Design review of a minibinder against an Arcicella LytTr protein

The target was the LytTr DNA-binding domain-containing protein from Arcicella, or possibly a single domain of it.

Target sequence: MQKTIANLFGMPLILGNKVKYYTNEILYFEGDINYTWIHFKSGQSKIVAHTLLFIQQKTESENFTRISRKHLVNRKFIVEVGSDYVVLANKTVLPIARRRRRNFLLGE

Starting binder sequence: SPMYDALLRGYREVKDFLDANKDKLSDENVNNFKAALAVMQHFIDGGPPADTPEAQRKMRIALELVAEYKDWGKRLMQ

Predicted starting complex, target first:
């Protein structure tokens, strides 16, 4: 396996006012009208003035999977996959949208 | 509501900064400020927060956004 900063911290993601975020610290993103919540492993949350679609595009080559209109989830922190939900490493439970279940469960 | 009043003041401060300095800023930076102001406006349009822990928490996070962009504005002018 390659020895990179990505293996230790995840890829740097630069958002908002040029603030750098490391994807290994992010459990999931939660979209709202014109802003997105970043939910960290620490349990802290922060908003950024970007849509969830914008963030999905910026993380397209990373281990993030869109599971609903509201949720873009870091696959590295999924510890359980149910029929219509995922459980994250911090025990947060998020619903999988009906239309997205097939792709997610089949590894898409 | 003291937090809502702070949000209104912070919004004005960030907006006034942008209006006064946009000719000195890159288009990318101007657009970032405009996006943040739109988010602040969204929270302003929601009115003073209800007296519940969740509504108060959301307002505090909106104030963190204000503080972030006030600080960034200062750094850009340094």
């Amino acid at each position: 396996m390659q020895k990179t900063i990505a293996n230790l911290f995840g890829m740097p993601l630069i958002l908002g006012n040029k603030v750098k975020y490391y994807t290994n610290e992010i459990l999931y993103f939660e979209g709202d009208i014109n802003y997105t919540w970043i939910h960290f492993k620490s349990g802290q949350s922060k908003i950024v003035a970007h849509t969830l679609l914008f963030i999905q595009q910026k993380t397209e080559s990373e281990n993030f999977t869109r599971i609903s209109r509201k949720h873009l989830v870091n696959r590295k922190f999924i510890v359980e996959v149910g029929s219509d939900y995922v459980v994250l490493a911090n025990k947060t439970v998020l619903p999988i949208a009906r239309r997205r279940r097939r792709n997610f469960l089949l590894g898409e | 509501s003291p937090m809502y009043d702070a949000l209104l003041r912070g919004y004005r401060e960030v907006k006034d900064f942008l209006d006064a300095n946009k000719d000195k800023l890159s288009d990318e930076n101007v657009n970032n400020f405009k996006a943040a102001l739109a988010v602040m406006q969204h929270f302003i349009d929601g009115g003073p927060p209800a007296d519940t822990p969740e509504a108060q928490r959301k307002m505090r996070i909106a104030l963190e956004l204000v503080a972030e962009y006030k600080d960034w504005g200062k750094r850009l002018m340094q």

All structures and outcomes below were computed, and none was measured in an assay.

Mutant 1. Three swaps were made in the starting binder: p.Asp23Gly, p.Lys70Ile and p.Trp72Phe. Predicted affinity rose, and this became the best design so far. Position 23 in helix 1 and position 70 in helix 3 made no lasting contact with the target before or after. Phe72, also in helix 3, lay against target Asn17 and Lys18 as the tryptophan had. Elsewhere, binder Arg75 gained a hydrogen bond to the backbone of target Asn17 and binder Ile61 reached target Lys46, while binder His42 lost contact with target Ile33. The smaller ring may have let helix 3 settle closer, but none of the three swaps was tested alone.

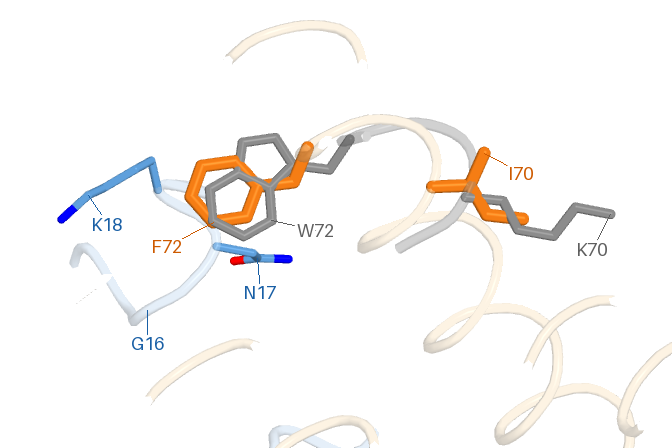
Close-up of p.Trp72Phe and p.Lys70Ile with target Gly16, Asn17 and Lys18, showing old side chains in gray, new ones in orange and target residues in blue. Throughout, dashed lines are the polar contacts of just the one model drawn; only those that persist from model to model count as bonds in the text.

Mutant 2. With p.Lys58Ile added in helix 3, the binder was predicted to bind more tightly, and the swap was carried forward. Both the old and the new side chain rested on target Trp37, a strand residue. Isoleucine probably suited the indole ring better because it offered a compact hydrophobic surface in place of a flexible chain ending in a charge.

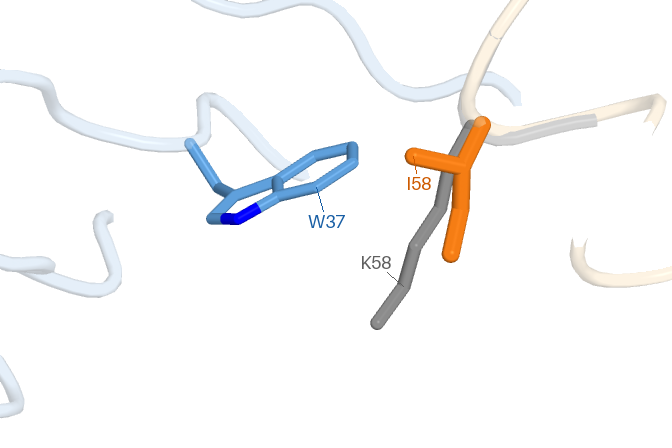
Close-up of p.Lys58Ile with target Trp37.

Mutant 3. The swaps p.Glu28Ser, p.Asn32Ala and p.Ala62Met were tried together. Predicted binding was sharply reduced, so mutant 2 remained the best design so far. In helix 2, Glu28 had formed a salt bridge with target Lys18, and Asn32 had lain against target Gly16 and hydrogen-bonded to its backbone. Ala62 in helix 3 had only grazed target Ile47. The mutant could not be placed reliably on the target, leaving its new contacts unknown. Losing two polar links was one plausible cause, and crowding by the methionine was another.

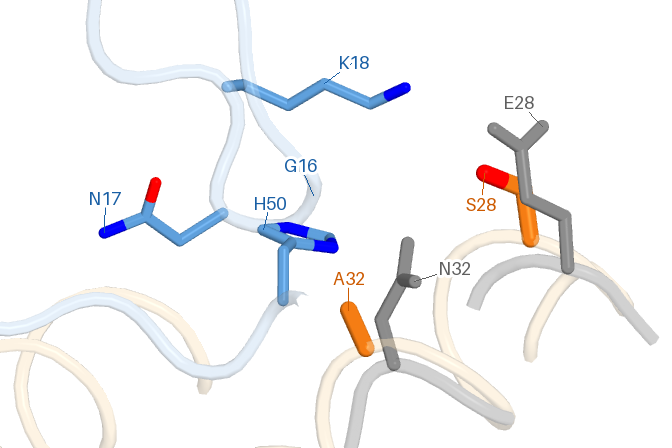
Close-up of p.Asn32Ala and p.Glu28Ser with target Gly16, Asn17, Lys18 and His50.

Mutant 4. A single swap in helix 3, p.Tyr69Asn, made predicted affinity fall steeply and was discarded. Tyr69 had packed against Asn17 in a target loop, and without it no dependable binding arrangement emerged. Asparagine could offer hydrogen bonds but lacked the reach and flat face of the ring. That surface probably mattered, whether for covering the loop or for supporting the binder's own helices.

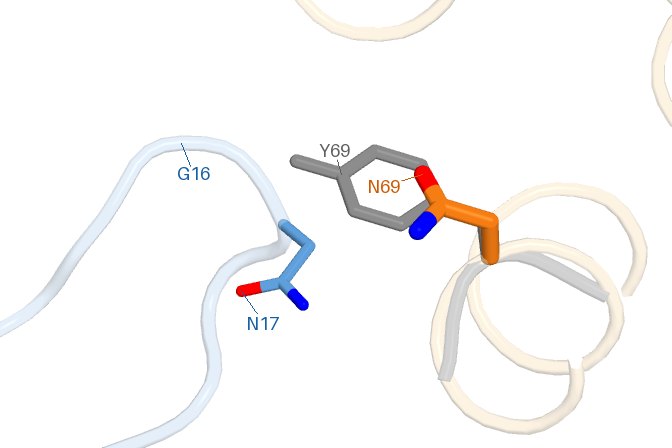
Close-up of p.Tyr69Asn with target Gly16 and Asn17.

Mutant 5. The binder carrying p.Ala35Phe and p.Phe72Glu was predicted to bind far more weakly than mutant 2, and neither swap was kept. Ala35 in helix 2 had just brushed target Ala49, while Phe72 had covered target Asn17 and Lys18. The mutant's position on the target was too uncertain to assign contacts. Glutamate might in principle have paired with the lysine, but it gave up the aromatic surface, and phenylalanine may have been too large for position 35. Either could have caused the loss.

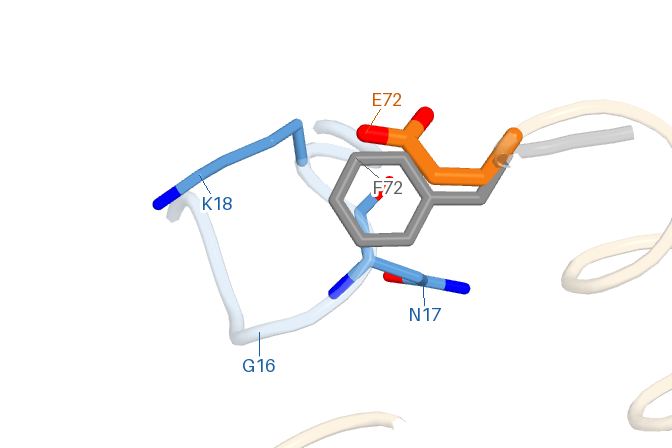
Close-up of p.Phe72Glu with target Gly16, Asn17 and Lys18, the mutant overlaid on the earlier design's pose.

Mutant 6. Combining p.Asn32Met with p.Glu68Ala greatly reduced predicted binding, and the best design so far was unchanged. Binder Asn32 had hydrogen-bonded to the backbone of target Gly16. Glu68 in helix 3 had made a hydrogen bond to target Asn17 and a salt bridge with target Lys46. No trustworthy complex was obtained for the mutant. Neither new side chain could replace those bonds, which suggested that the target loop needed polar partners, though the two swaps could not be separated.

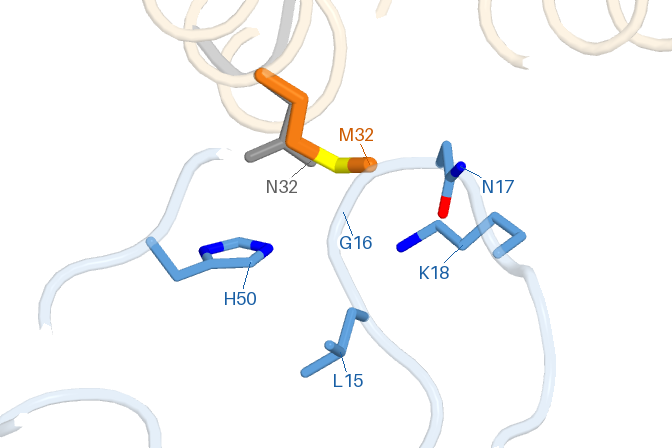
Close-up of p.Asn32Met with target Leu15, Gly16, Asn17, Lys18 and His50, the mutant overlaid on the earlier design's pose.

Mutant 7. Predicted affinity fell with p.Arg57Lys in helix 3, so the arginine stayed. Arg57 had hydrogen-bonded to Ser45 on a target strand, whereas the lysine found no stable partner. Both carried a positive charge, so the difference probably lay in arginine's longer reach and its broad, flat guanidinium group.

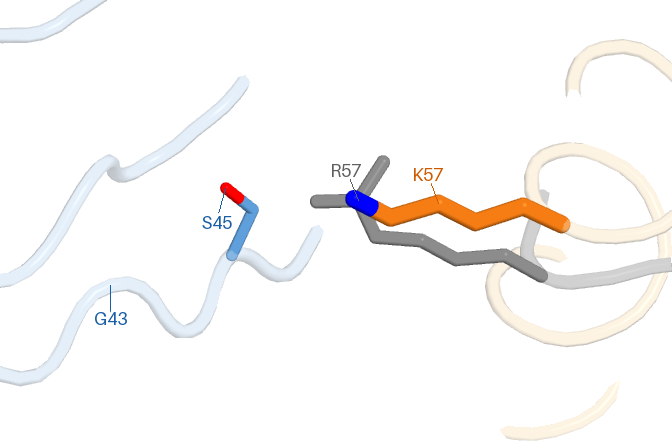
Close-up of p.Arg57Lys with target Gly43 and Ser45.

Mutant 8. The pair p.Asn32Asp and p.Asp71Glu gave a binder that was predicted to bind more weakly, and it was set aside. Binder Asp32 still lay against target Gly16, but its hydrogen bond went to the backbone of Asn17 instead of Gly16. Position 71 in helix 3 had no persistent target contact with either side chain. This made position 32 the likelier cause, perhaps because aspartate cannot donate a hydrogen bond as the asparagine amide can.

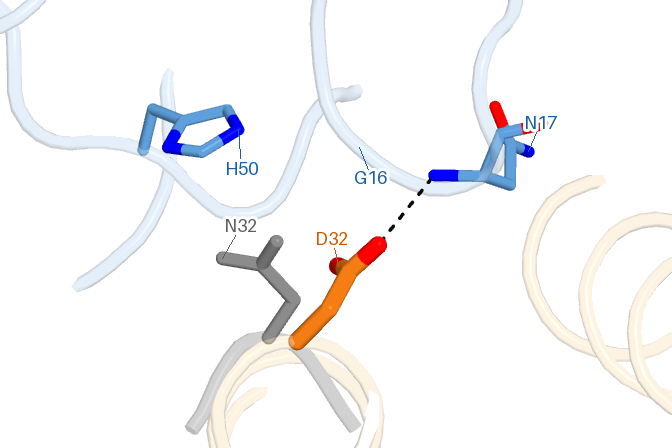
Close-up of p.Asn32Asp with target Gly16, Asn17 and His50.

Mutant 9. Helix 3 received p.Ile61Leu and p.Glu64Gln. Predicted binding was reduced, and mutant 2 again stood. Binder Ile61 had packed against target Trp37, Ser45, Lys46 and Ile47, and leucine kept all of these except Lys46. Glu64 had lightly touched target Ser45 and Lys46, while glutamine skimmed only Lys46. Leucine's different branching may have fitted the strand surface less well, or removing a negative charge near the lysine may have cost some attraction.

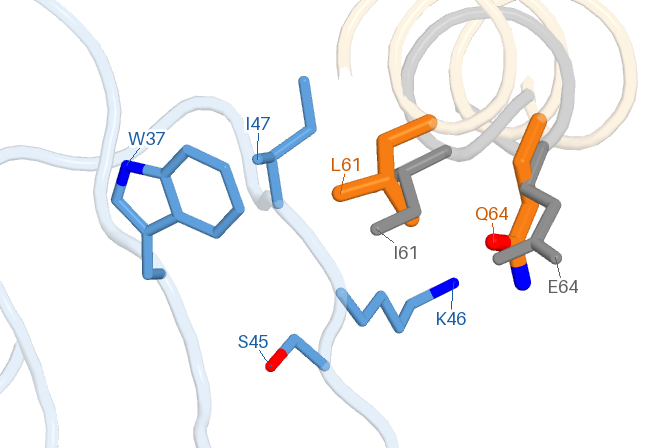
Close-up of p.Ile61Leu and p.Glu64Gln with target Trp37, Ser45, Lys46 and Ile47.

Mutant 10. Two swaps in helix 3, p.Ile61Ala and p.Glu68Gln, improved predicted binding, and the result replaced mutant 2 as the best design so far. Binder Ala61 still met target Trp37 and Ile47 but no longer reached Ser45 or Lys46. Gln68 kept the hydrogen bond to target Asn17 and gave up the salt bridge with Lys46, which binder Glu64 took over. Binder Arg57 lost its hydrogen bond to target Ser45, so that bond was evidently dispensable in this setting. The smaller residue at 61 may have let the helix seat differently while the lysine changed partners, but the gain could be assigned only to the pair.

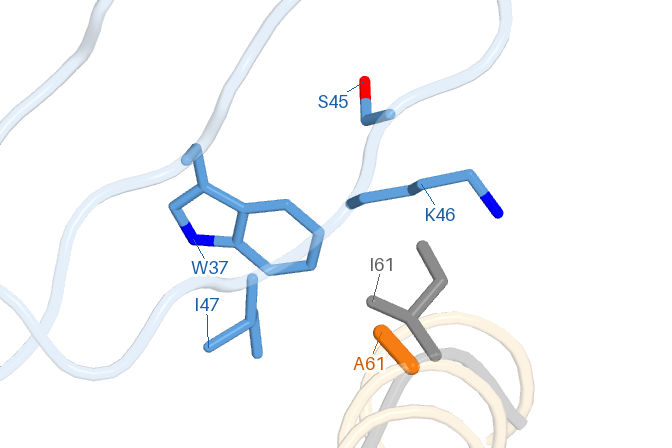
Close-up of p.Ile61Ala with target Trp37, Ser45, Lys46 and Ile47.

Mutant 11. After p.Ala6Glu in helix 1, predicted binding was essentially unchanged, and the swap was not carried forward. Neither alanine nor glutamate engaged the target, consistent with a position away from the interface that could tolerate a charge.

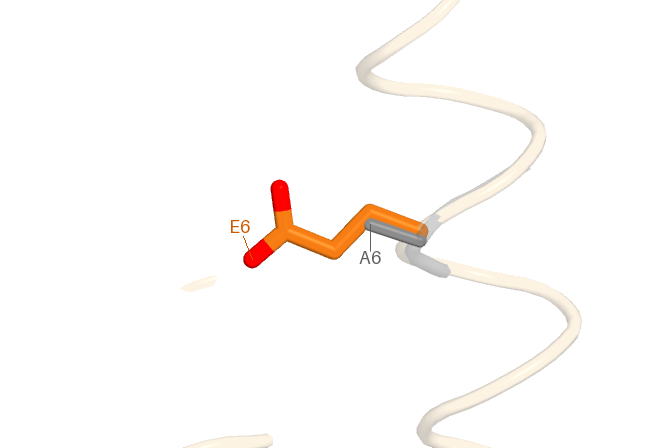
Close-up of p.Ala6Glu, with no target residue near enough to be drawn.

Mutant 12. Predicted affinity fell a long way with p.Ala62Pro and p.Arg75Ala, leaving mutant 10 in place. Pro62 grazed target Ile47 as the alanine had, but Ala75 could not keep the arginine's hydrogen bond to the backbone of target Asn17. The contact between binder Ile58 and target Trp37 also disappeared, as did the salt bridge from binder Glu64 to target Lys46. Proline lacks the backbone hydrogen that a helix needs, so distortion of helix 3 could have explained these neighboring losses. The share due to Arg75 remained unknown.

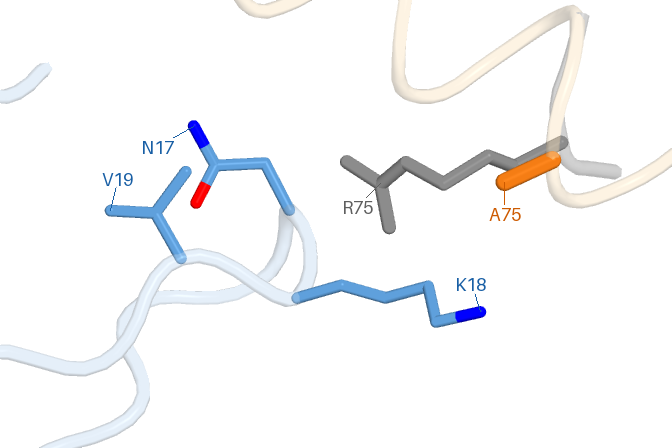
Close-up of p.Arg75Ala with target Asn17, Lys18 and Val19.

Mutant 13. With p.Ala67Pro alone, the binder was predicted to bind much more weakly, and the swap was dropped. Ala67 had made no regular contact with the target, yet the mutant had no well-defined place on it. The position lay in helix 3 between binder Glu64 and Gln68, so the proline probably disrupted the helix that presented those side chains.

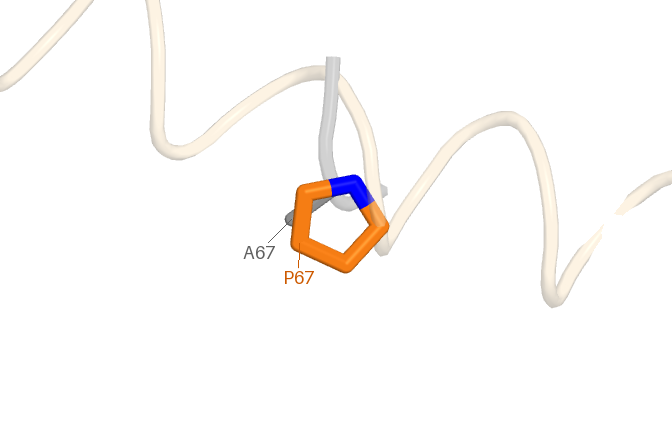
Close-up of p.Ala67Pro overlaid on the earlier design's pose, with no target residue near enough to be drawn.

Mutant 14. This mutant combined p.Leu8Lys, p.Ile58Lys and p.Ala62Pro. Its predicted binding was severely reduced, and all three were rejected. Position 8 in helix 1 stayed clear of the target, Lys58 lost the contact with target Trp37, and Pro62 no longer touched target Ile47. Binder Phe43 also left Ile47, while binder Leu65 came to rest on Ile47 and Ala49. Binder Gln68 exchanged its hydrogen bond to target Asn17 for one to the Ile47 backbone. These changes suggested a displaced helix 3, although the proline, the reversal of mutant 2 and a possible disturbance of the fold by Lys8 could each have contributed.

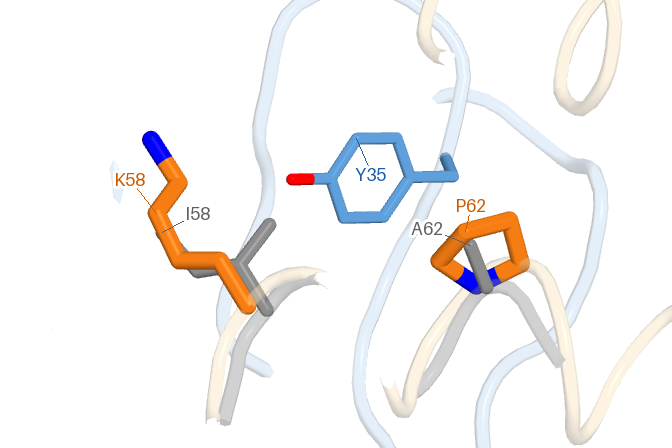
Close-up of p.Ile58Lys and p.Ala62Pro with target Tyr35, the old binder overlaid on the new pose.

Mutant 15. Introducing p.Glu28Lys and p.Arg57Tyr caused a large fall in predicted affinity, so mutant 10 was retained. By this stage binder Glu28 only brushed target Lys18, and the lysine replacing it made no lasting contact. Binder Arg57 had been lying against target Trp37, which the tyrosine hardly reached. The binder shifted on the target, and its Phe72 lost contact with Lys18. Repulsion between the two lysines was one possible cause, and the loss of a favorable pairing between arginine and the indole ring was another.

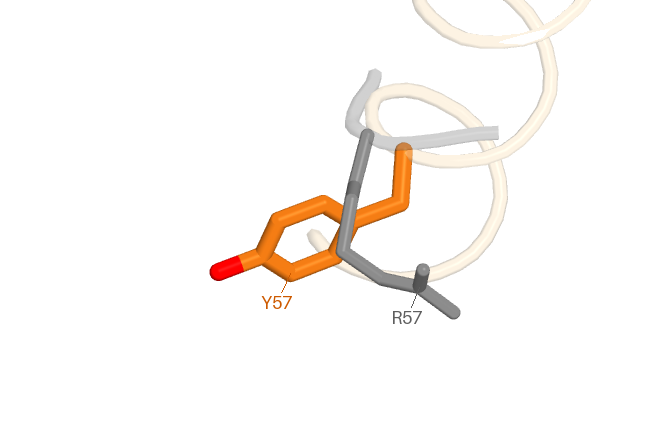
Close-up of p.Arg57Tyr, the old binder overlaid on the new pose, with no target residue near enough to be drawn.

Mutant 16. The swaps p.Ala38Ile, p.Tyr69Trp and p.Phe72Trp left the binder predicted to bind far more weakly, and they were not adopted. Ala38 in helix 2 had made a backbone hydrogen bond to target Asn34, which was absent with isoleucine. Binder Trp69 lay against target Ala49 instead of Asn17, Trp72 had no settled contact, and Leu65 met target Val48. Binder Asn32 and Arg75 both lost their bonds to the backbone of the Gly16–Asn17 loop. Tryptophan at 72 had packed against the target in the starting design, so it was unlikely to be the whole explanation. Enlarging three side chains at once may have pushed the binder off the loop.

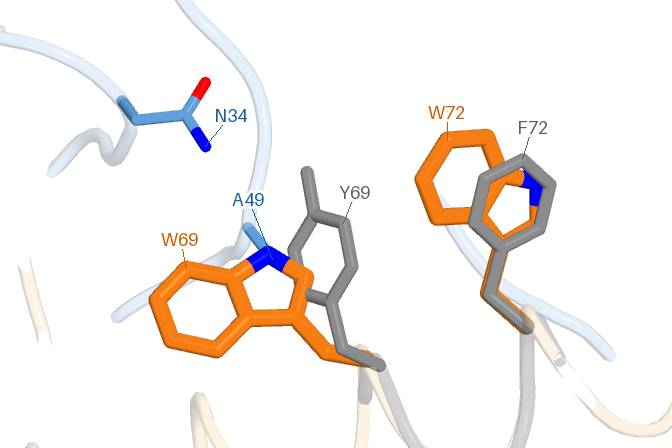
Close-up of p.Phe72Trp and p.Tyr69Trp with target Asn34 and Ala49, the old binder overlaid on the new pose.

Mutant 10 was the best design overall, with a confidently modelled interface and predicted binding far better than at the start. It carried p.Asp23Gly, p.Lys58Ile, p.Ile61Ala, p.Glu68Gln, p.Lys70Ile and p.Trp72Phe.

Final binder sequence: SPMYDALLRGYREVKDFLDANKGKLSDENVNNFKAALAVMQHFIDGGPPADTPEAQRIMRAALELVAQYIDFGKRLMQ

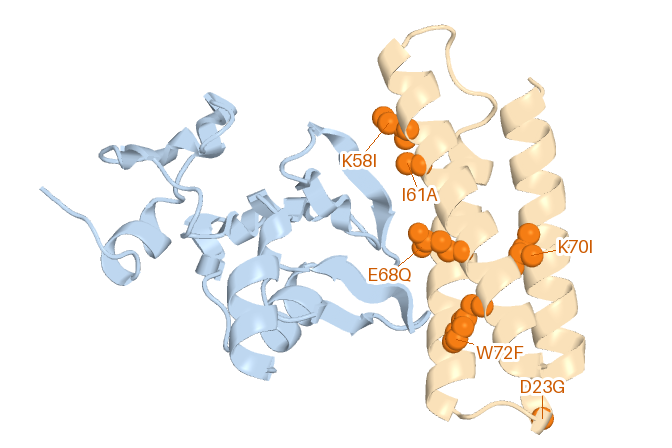
The whole final complex, with the target in pale blue, the binder in pale orange and the side chains that differ from the start as orange spheres.

The predictions favored a binder that held two parts of the target with helices 2 and 3. Around target Gly16, Asn17 and Lys18, they favored hydrogen bonds from binder Asn32, Gln68 and Arg75, together with aromatic packing from Tyr69 and Phe72. Tyr69 had the clearest support, because it was changed alone.

On the face formed by target Tyr35, Trp37 and Ile47, the predictions favored mostly hydrophobic packing. Trp37 was met by binder Ile58 and Arg57, each preferred to lysine in a single swap, and by the small Ala61, which also touched Ile47. Binder Val39, His42 and Phe43 covered Tyr35 but were never varied. At the edges, binder Ala38 made a backbone hydrogen bond to target Asn34, and Glu64 supplied a negative charge for target Lys46.

The predictions disfavored proline in helix 3, even at a position that did not touch the target, and a small polar residue in place of Tyr69. With less certainty, since the swaps came in groups, they also disfavored replacing Asn32, removing the polar side chains at 68 or 75, putting a positive charge at 28 or a negative one at 72, and adding bulk at 35, 38, 62 or 69.